# Substitutions in a minibinder against a DUF6922 domain-containing protein

The target is a DUF6922 domain-containing protein from the Microgenomates group.

Target sequence: MGLPKLLQPYLASYDLSKLDVERNKELIMMEILNRGDDRAMEWLGKTYTQAEMRQVVKQPRRGMWFERTLNYWCKILGVSIPRPVYKRALFNLNPGHSGRYVSENFK

Starting binder sequence: MSEEQKELIRLLRRLYRKAKEKGKKDLAKEVKELIERILELFKNNEGNSLPIFYFKAYAENELKELN

Predicted structure:
């Protein structure tokens, strides 16, 4: 079937029944890392490897990330990315917005 | 540290010891470095937004795979 219903709020523009855990894993990880709650985070920890999670954070999609959230996940996953890649990944319209898990201490 | 944070660290240290015991050197190194990064976040007062449920699930799955 598809992803568990508890993920729907964090994938609001998607039909969960059309998403696949492997085929869409980068999208799923990205959205949950930026927006997910504790239950979604628990699901992530059971579903994807740390290497897969680091890959998503290492190659952040342009314009898709809250800055404090991306900063946080780079720190805790031990990921370093070039500054231009980091900067282009950030939402441009809402600089004060962030996900649930954040860090204000920038490199 | 909260009791949840202490429990997570204990769980990760158990995973570290088990990985060493089973000769999984890459996993042991990864877990040791993860513990260090998490403790640094706690030291800098950044740990109150730590996704404890993510790391607990990660550690429990890794322990299960090690048997």
């Amino acid at each position: 079937m598809g992803l568990p219903k508890l993920l729907q709020p964090y994938l609001a523009s998607y039909d969960l029944s059309k998403l696949d855990v492997e085929r869409n894993k980068e999208l799923i990880m990205m959205e949950i890392l930026n927006r997910g709650d504790d239950r979604a985070m628990e699901w992530l920890g059971k579903t994807y490897t740390q290497a897969e999670m680091r890959q998503v954070v290492k190659q952040p999609r342009r314009g898709m990330w809250f800055e404090r959230t991306l900063n946080y996940w780079c720190k805790i996953l031990g990921v370093s990315i070039p500054r231009p890649v980091y900067k282009r990944a950030l939402f441009n319209l809402n600089p004060g917005h962030s996900g649930r898990y954040v860090s204000e201490n920038f490199k | 540290m909260s009791e949840e944070q202490k429990e997570l660290i204990r769980l990760l240290r158990r995973l570290y010891r088990k990985a060493k015991e089973k000769g999984k050197k890459d996993l042991a190194k990864e877990v040791k470095e993860l513990i260090e990064r998490i403790l640094e976040l706690f030291k800098n007062n950044e740990g109150n937004s730590l996704p404890i449920f993510y790391f607990k699930a990660y550690a429990e799955n890794e322990l299960k795979e090690l048997n």

Every structure described here, like every gain, loss or lack of change in affinity, is a computed estimate rather than a measurement.

## 1. F53Q

F53Q leaves predicted affinity about level with the starting design, which remains the incumbent. Phe53, in the binder's third helix, lies against the target's Asp38 and Glu42, whereas glutamine keeps only the contact with Asp38. The phenyl ring apparently offers little beside these acidic residues that a polar side chain cannot match.

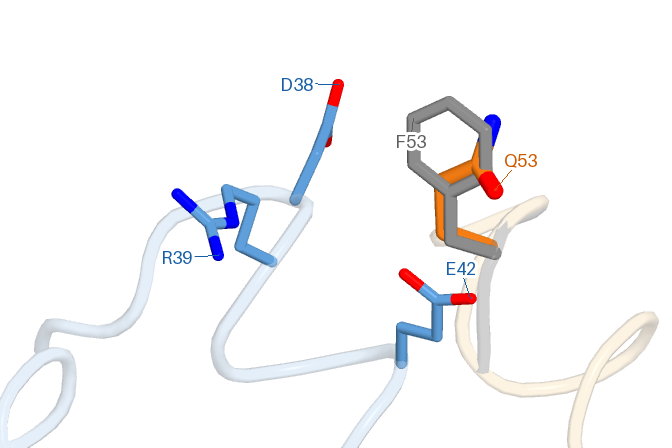
F53Q beside target Asp38, Arg39 and Glu42, with the old side chain in gray, the new one in orange and target residues in blue. Here and below, any dashes link polar atoms that lie close in one sampled model; a bond that most other predictions lack is treated as absent in the text.

## 2. Y54N

Y54N is expected to reduce affinity and is not kept. Tyr54 extends from helix 3 into a largely hydrophobic patch formed by the target's Met41, Leu44, Gly45, Met53 and Trp73. The mutant cannot be placed reliably on the target, but a short, polar asparagine would probably leave much of this patch uncovered.

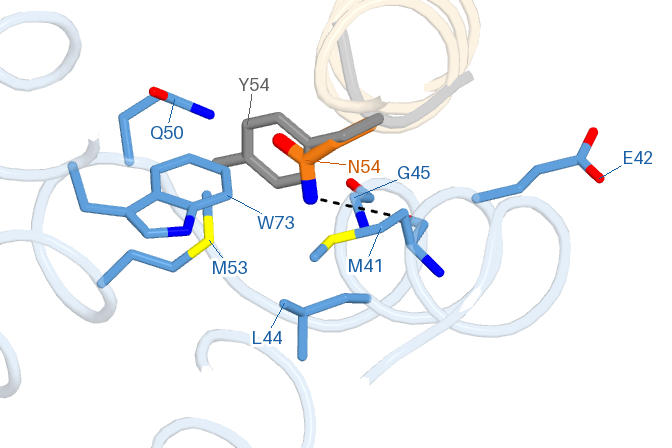
Y54N among target residues including Met41, Leu44, Met53 and Trp73.

## 3. Y58H

With Y58H, predicted affinity is lower, so the tyrosine stays. Binder Tyr58 sits one helical turn beyond Tyr54 and rests against target Gln50. Where the histidine would lie is uncertain. Its smaller, more polar ring may provide a poorer surface for the glutamine to pack against.

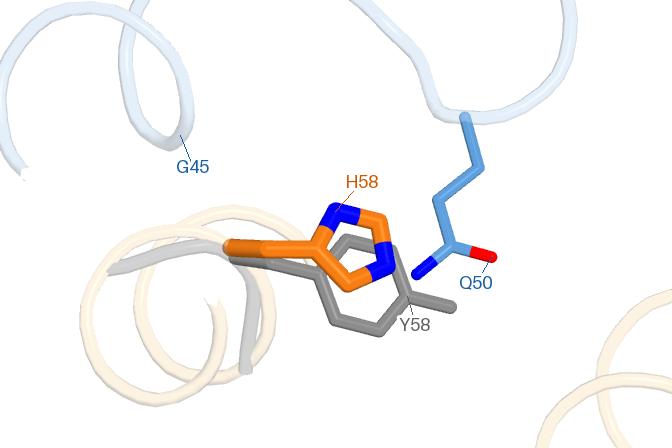
Y58H with target Gly45 and Gln50.

## 4. F53E/Y54T

The double substitution F53E/Y54T gives a large predicted loss and is dropped. No dependable model of this complex emerges, so any explanation rests on the original helix 3 contacts. Glutamate would bring a negative charge close to the target's Asp38 and Glu42, while threonine would withdraw the aromatic ring from the patch around target Trp73. Either could be harmful, and this mutant does not separate them.

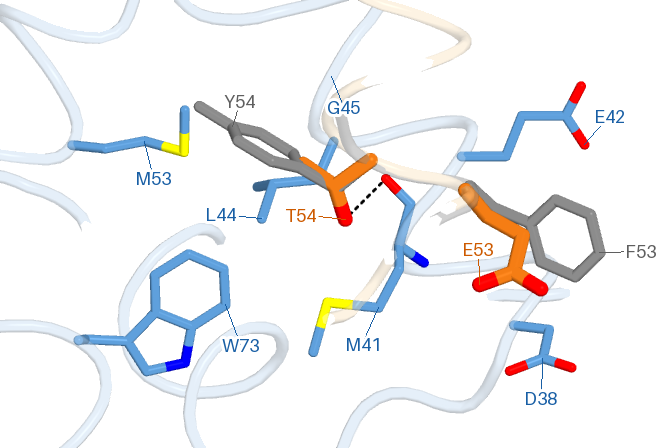
F53E/Y54T with target residues including Asp38, Met41, Glu42 and Trp73.

## 5. A57H

Predicted affinity falls sharply with A57H, and the incumbent is unchanged. Ala57, in binder helix 3, fits against Glu42, Gly45 and Lys46 on a target helix. An alanine facing a glycine lets two helices approach closely. A histidine ring probably cannot fit in that space, although the mutant's position is too uncertain to show a clash.

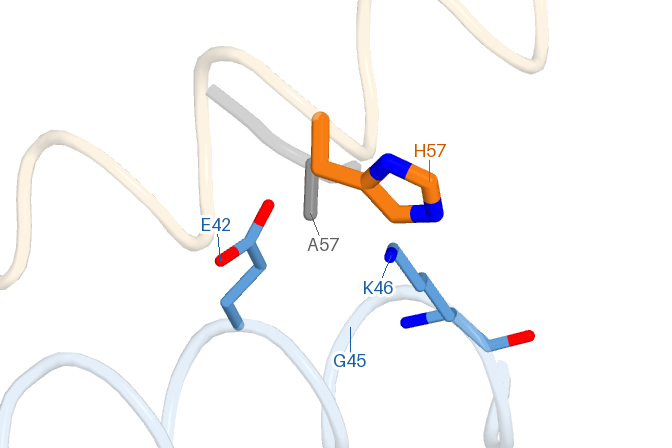
A57H opposite target Glu42, Gly45 and Lys46.

## 6. A57L

A57L is expected to reduce affinity greatly, so alanine is retained. This mutant also lacks a trustworthy bound arrangement. Leucine and histidine differ in polarity and shape, yet both are much larger than alanine, which points to size as the likely problem opposite target Gly45.

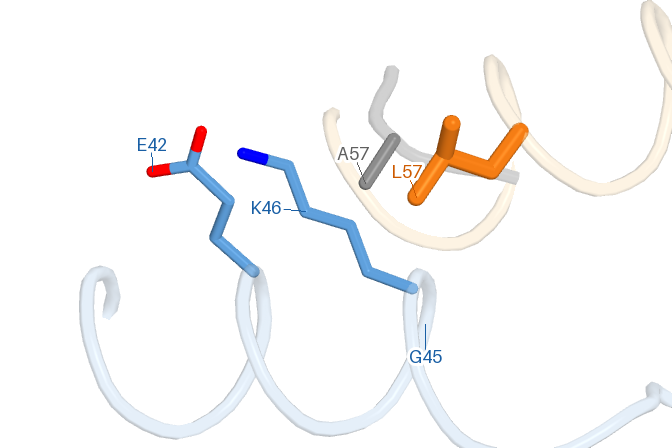
A57L with target Glu42, Gly45 and Lys46.

## 7. S49T

S49T makes no appreciable difference to predicted affinity and is not carried forward. At the start of binder helix 3, Ser49 only grazes the target's Tyr72 and Tyr101. Threonine forms a backbone hydrogen bond with target Tyr72 and lies against target Phe106. The contacts alone do not explain why this closer engagement brings no benefit.

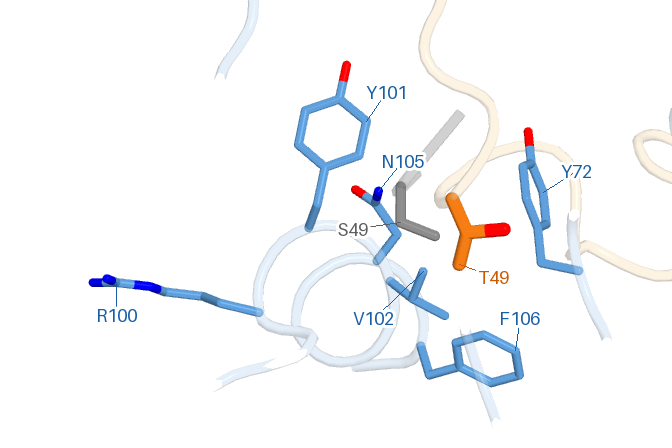
S49T near target residues including Tyr72, Tyr101 and Phe106.

## 8. N61R

The predicted effect of N61R is neutral, and the starting design remains the incumbent. Asn61, late in binder helix 3, touches target Lys46. Arginine preserves that contact and reaches the backbone of target Gly45 and Tyr48 with hydrogen bonds. Their value may be offset by the cost of ordering a long, positively charged side chain beside a lysine.

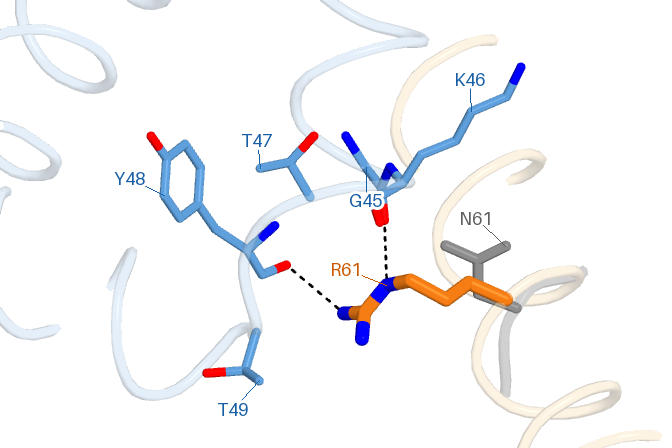
N61R alongside the target segment from Gly45 to Thr49.

## 9. F53S

F53S is expected to enhance affinity, and this mutant becomes the incumbent. Where phenylalanine simply lay against the target's Asp38 and Glu42, serine hydrogen bonds to Asp38 while still touching Glu42. A hydroxyl is a good partner for a carboxylate. The new bond plausibly accounts for the gain, since glutamine, which is also polar but forms no such bond in its model, brings no improvement.

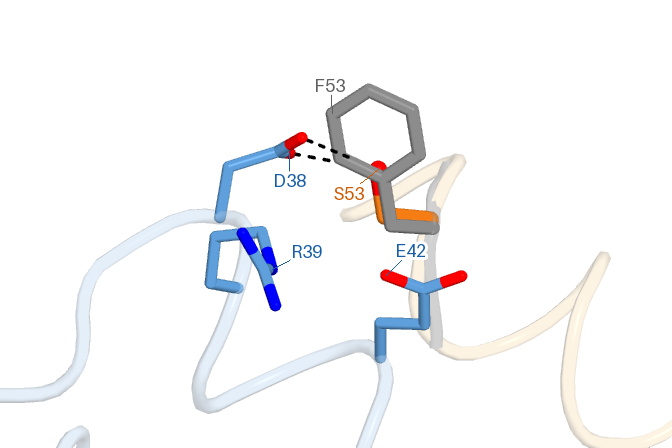
F53S beside target Asp38, Arg39 and Glu42.

## 10. R37K/A57L

Adding R37K/A57L to the F53S incumbent produces a large predicted loss, and neither substitution is kept. Arg37, in binder helix 2, hydrogen bonds to the backbone of target Ile76 and lies along Ile76, Leu77 and Gly78. Lysine might reproduce this poorly, but the mutant's contacts cannot be assigned with confidence. Because A57L is very damaging alone, it could explain the whole result, leaving the effect of R37K unknown.

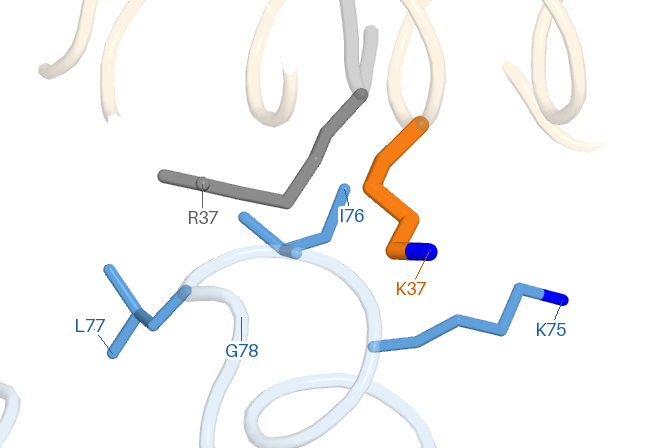
R37K with target Lys75, Ile76, Leu77 and Gly78.

## 11. N61S

Predicted affinity is essentially unchanged by N61S, so the incumbent stands. In this background, binder Asn61 makes only glancing contact with target Lys46, and serine does the same. Together with the neutral arginine mutant, this suggests that position 61 is peripheral and accepts both short and long polar side chains.

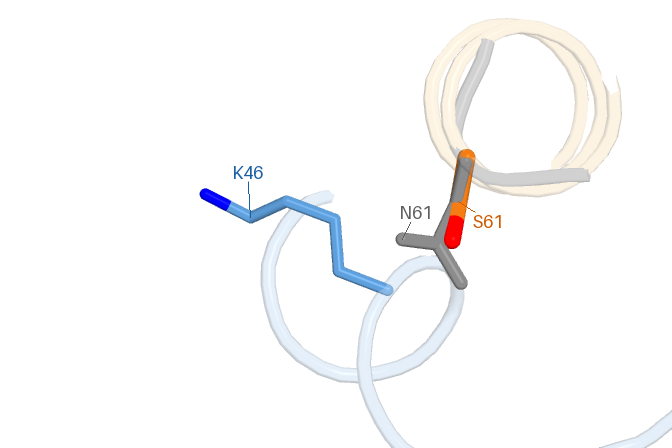
N61S next to target Lys46.

## 12. G47M/P51G

G47M/P51G gives a large predicted gain, and both substitutions join F53S in the incumbent. In the loop before binder helix 3, Gly47 only brushes target Tyr72, whereas methionine reaches the hydrophobic side chain of target Ile76. Early in helix 3, Pro51 rests on target Met41 and Trp73. Glycine gives up that packing and makes a backbone hydrogen bond to Tyr72.

Nearby contacts shift too. Binder Asn48 now lies against target Tyr72 and hydrogen bonds with it through both backbone and side chain. The binder's Leu41 and Glu46 lose their contacts with that tyrosine, and its Arg37 leaves target Leu77.

Replacing proline removes a ring and frees a backbone NH, which may let this segment settle around Tyr72 while methionine adds hydrophobic contact. Neither substitution is tested alone, so the gain belongs to the pair.

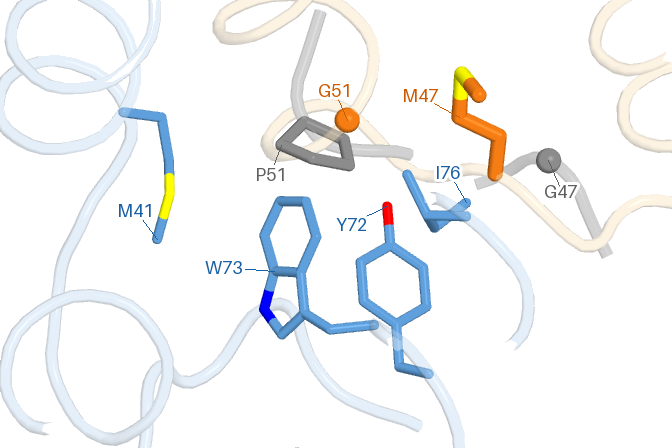
G47M/P51G with target Met41, Tyr72, Trp73 and Ile76.

## 13. M47Y/F55T

For M47Y/F55T, predicted affinity is lower than the incumbent's, and the pair is discarded. Binder Met47 in the loop and Phe55 in helix 3 both touch target Ile76. Tyrosine maintains the loop's contact, but threonine has no consistent partner on the target. Binder Leu50 also loses target Trp73 and binder Tyr54 loses target Leu77, although binder Leu41 gains a contact with target Lys75. Thinner hydrophobic packing is a reasonable explanation, but it cannot be attributed to one substitution.

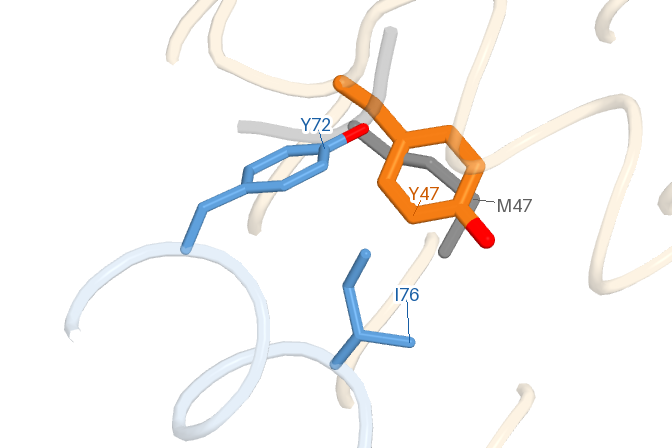
M47Y beside target Tyr72 and Ile76.

## 14. L34N

Predicted affinity is higher with L34N, which is added to the incumbent. Leu34, in binder helix 2, makes no lasting contact with the target, whereas asparagine hydrogen bonds to target Gln50. Further along the same helix, Arg37 regains target Leu77 and Leu41 picks up target Lys75. An amide can both donate and accept hydrogen bonds, so it suits a glutamine partner, and this pairing may help seat helix 2.

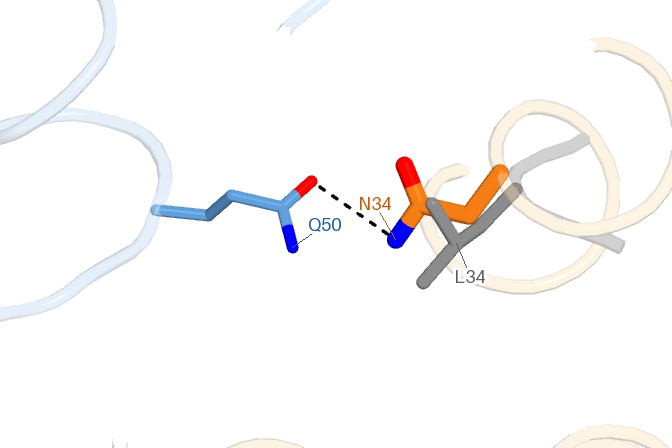
L34N with target Gln50.

## 15. R37F/S53Y

R37F/S53Y is expected to reduce affinity substantially and is not adopted. Phenylalanine at binder position 37 lies against the target's Lys75, Ile76 and Gly78. It removes a positive charge from near target Arg54, but cannot make arginine's hydrogen bond to the Ile76 backbone. Tyrosine at binder position 53 touches target Asp38 and Glu42 without serine's hydrogen bond. Both sites thus trade a polar bond for aromatic packing, a likely source of the loss, though their separate shares are unknown.

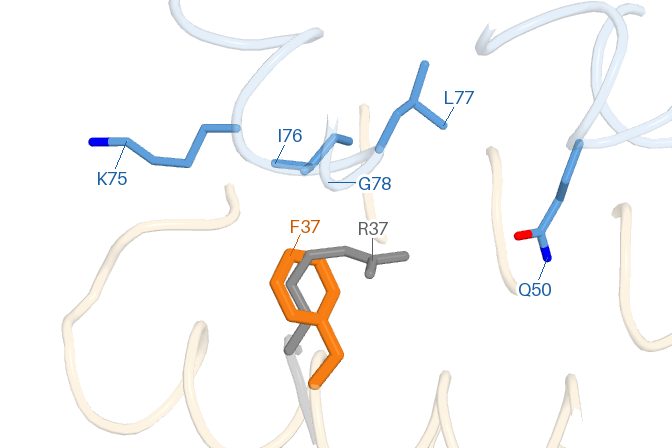
R37F with target Gln50 and the segment from Lys75 to Gly78.

## 16. S53W

S53W has little effect on predicted affinity, and serine stays. Tryptophan, whose ring carries an NH donor, preserves the hydrogen bond to target Asp38 and lies against both Asp38 and Glu42. Binder position 53 evidently has room for a large side chain. Bonding to Asp38 seems to matter more than size, as serine and tryptophan share that feature and phenylalanine and glutamine lack it.

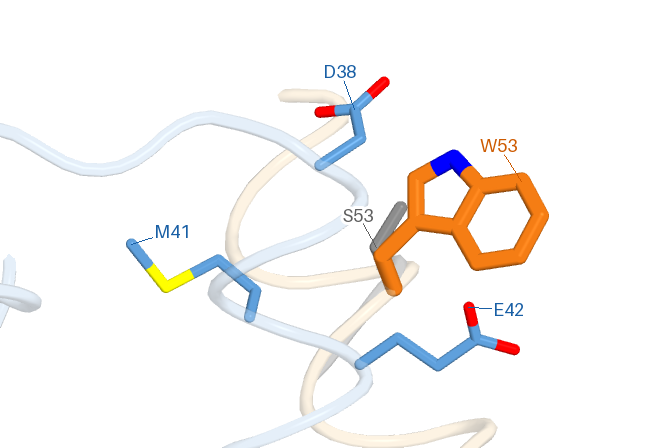
S53W near target Asp38, Met41 and Glu42.

## 17. L50V

L50V yields neither a clear predicted gain nor a loss, leaving the incumbent in place. Leu50, near the start of binder helix 3, contacts the target's Asp37, Asp38, Met41 and Trp73. Valine retains all but Trp73 and adds target Tyr72, Asn105 and Phe106. The exchanged contacts appear to balance, suggesting that either aliphatic residue can serve here.

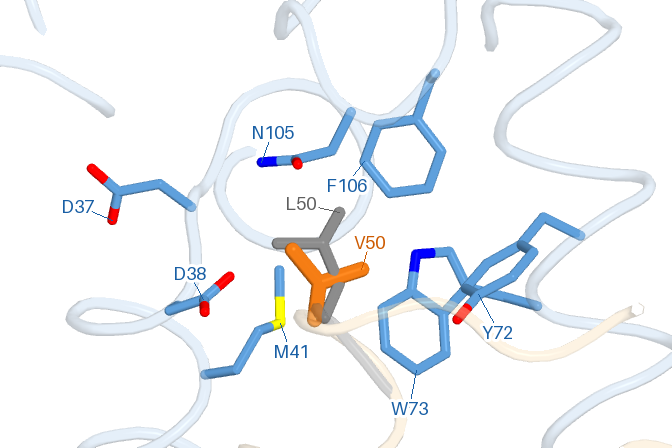
L50V among target residues including Met41, Tyr72, Trp73 and Phe106.

## 18. L41Q

With L41Q, predicted affinity stays about the same, and the substitution is not kept. Leu41, in binder helix 2, rests against target Lys75 and Ile76. Glutamine still touches Ile76 and hydrogen bonds to the Lys75 backbone, but the salt bridge between binder Glu46 and that lysine disappears. The polar interaction gained may simply cancel the one lost.

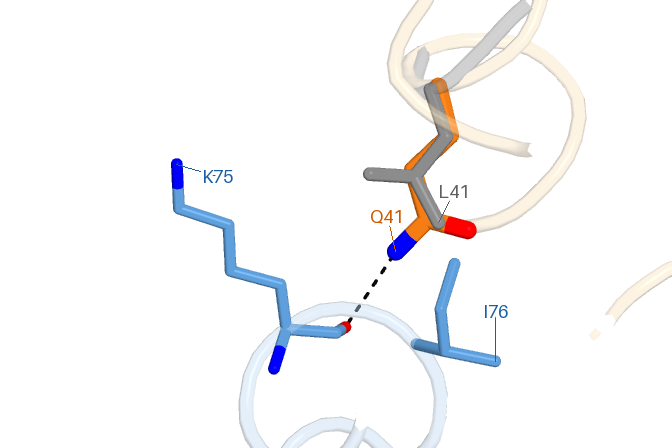
L41Q beside target Lys75 and Ile76.

## The final design

The best design overall is mutant 14, which carries L34N/G47M/P51G/F53S. Its predicted affinity is much higher than that of the starting design, and its interface is modelled with confidence.

Final binder sequence: MSEEQKELIRLLRRLYRKAKEKGKKDLAKEVKENIERILELFKNNEMNSLGISYFKAYAENELKELN

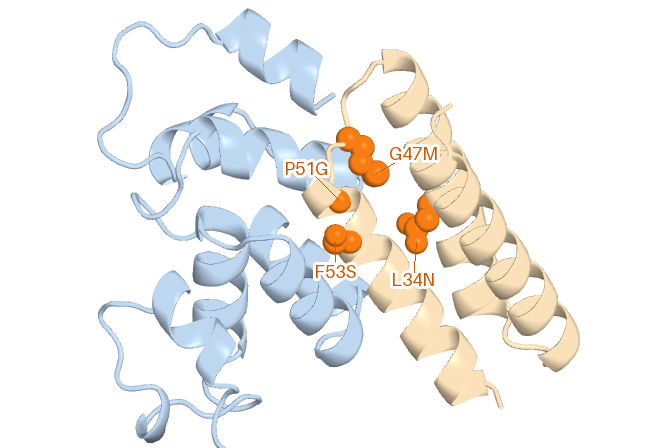
The whole final complex, with the target in pale blue, the binder in pale orange and the side chains that differ from the start as orange spheres.

## What this target wants from a binder

The predictions favor a hydrophobic center bordered by hydrogen bonds. On binder helix 3, a large aromatic residue, Tyr54, covers the target patch around Leu44, Met53 and Trp73. Ala57 supplies a very small side chain opposite target Gly45, and tyrosine is preferred to histidine at binder position 58. Leucine or valine serves at binder position 50. The Met47/Gly51 pair is strongly favored, with methionine joining binder Phe55 on target Ile76, and glycine joining binder Asn48 in bonding to target Tyr72.

Around this center, the models favor a hydrogen-bond donor at binder position 53 that engages target Asp38, either serine or tryptophan, and an asparagine at binder position 34 for target Gln50. Binder Arg37, which bonds to the target backbone, is prudent to keep, although it is only ever replaced alongside another substitution. Binder positions 41, 49 and 61 tolerate the alternatives tried, and new hydrogen bonds there bring no predicted gain.

The predictions argue most clearly against bulk at binder position 57 and short polar residues at 54. The combinations that thin the packing around target Ile76, or that give up the hydrogen bonds to both its backbone and target Asp38, are also expected to reduce affinity.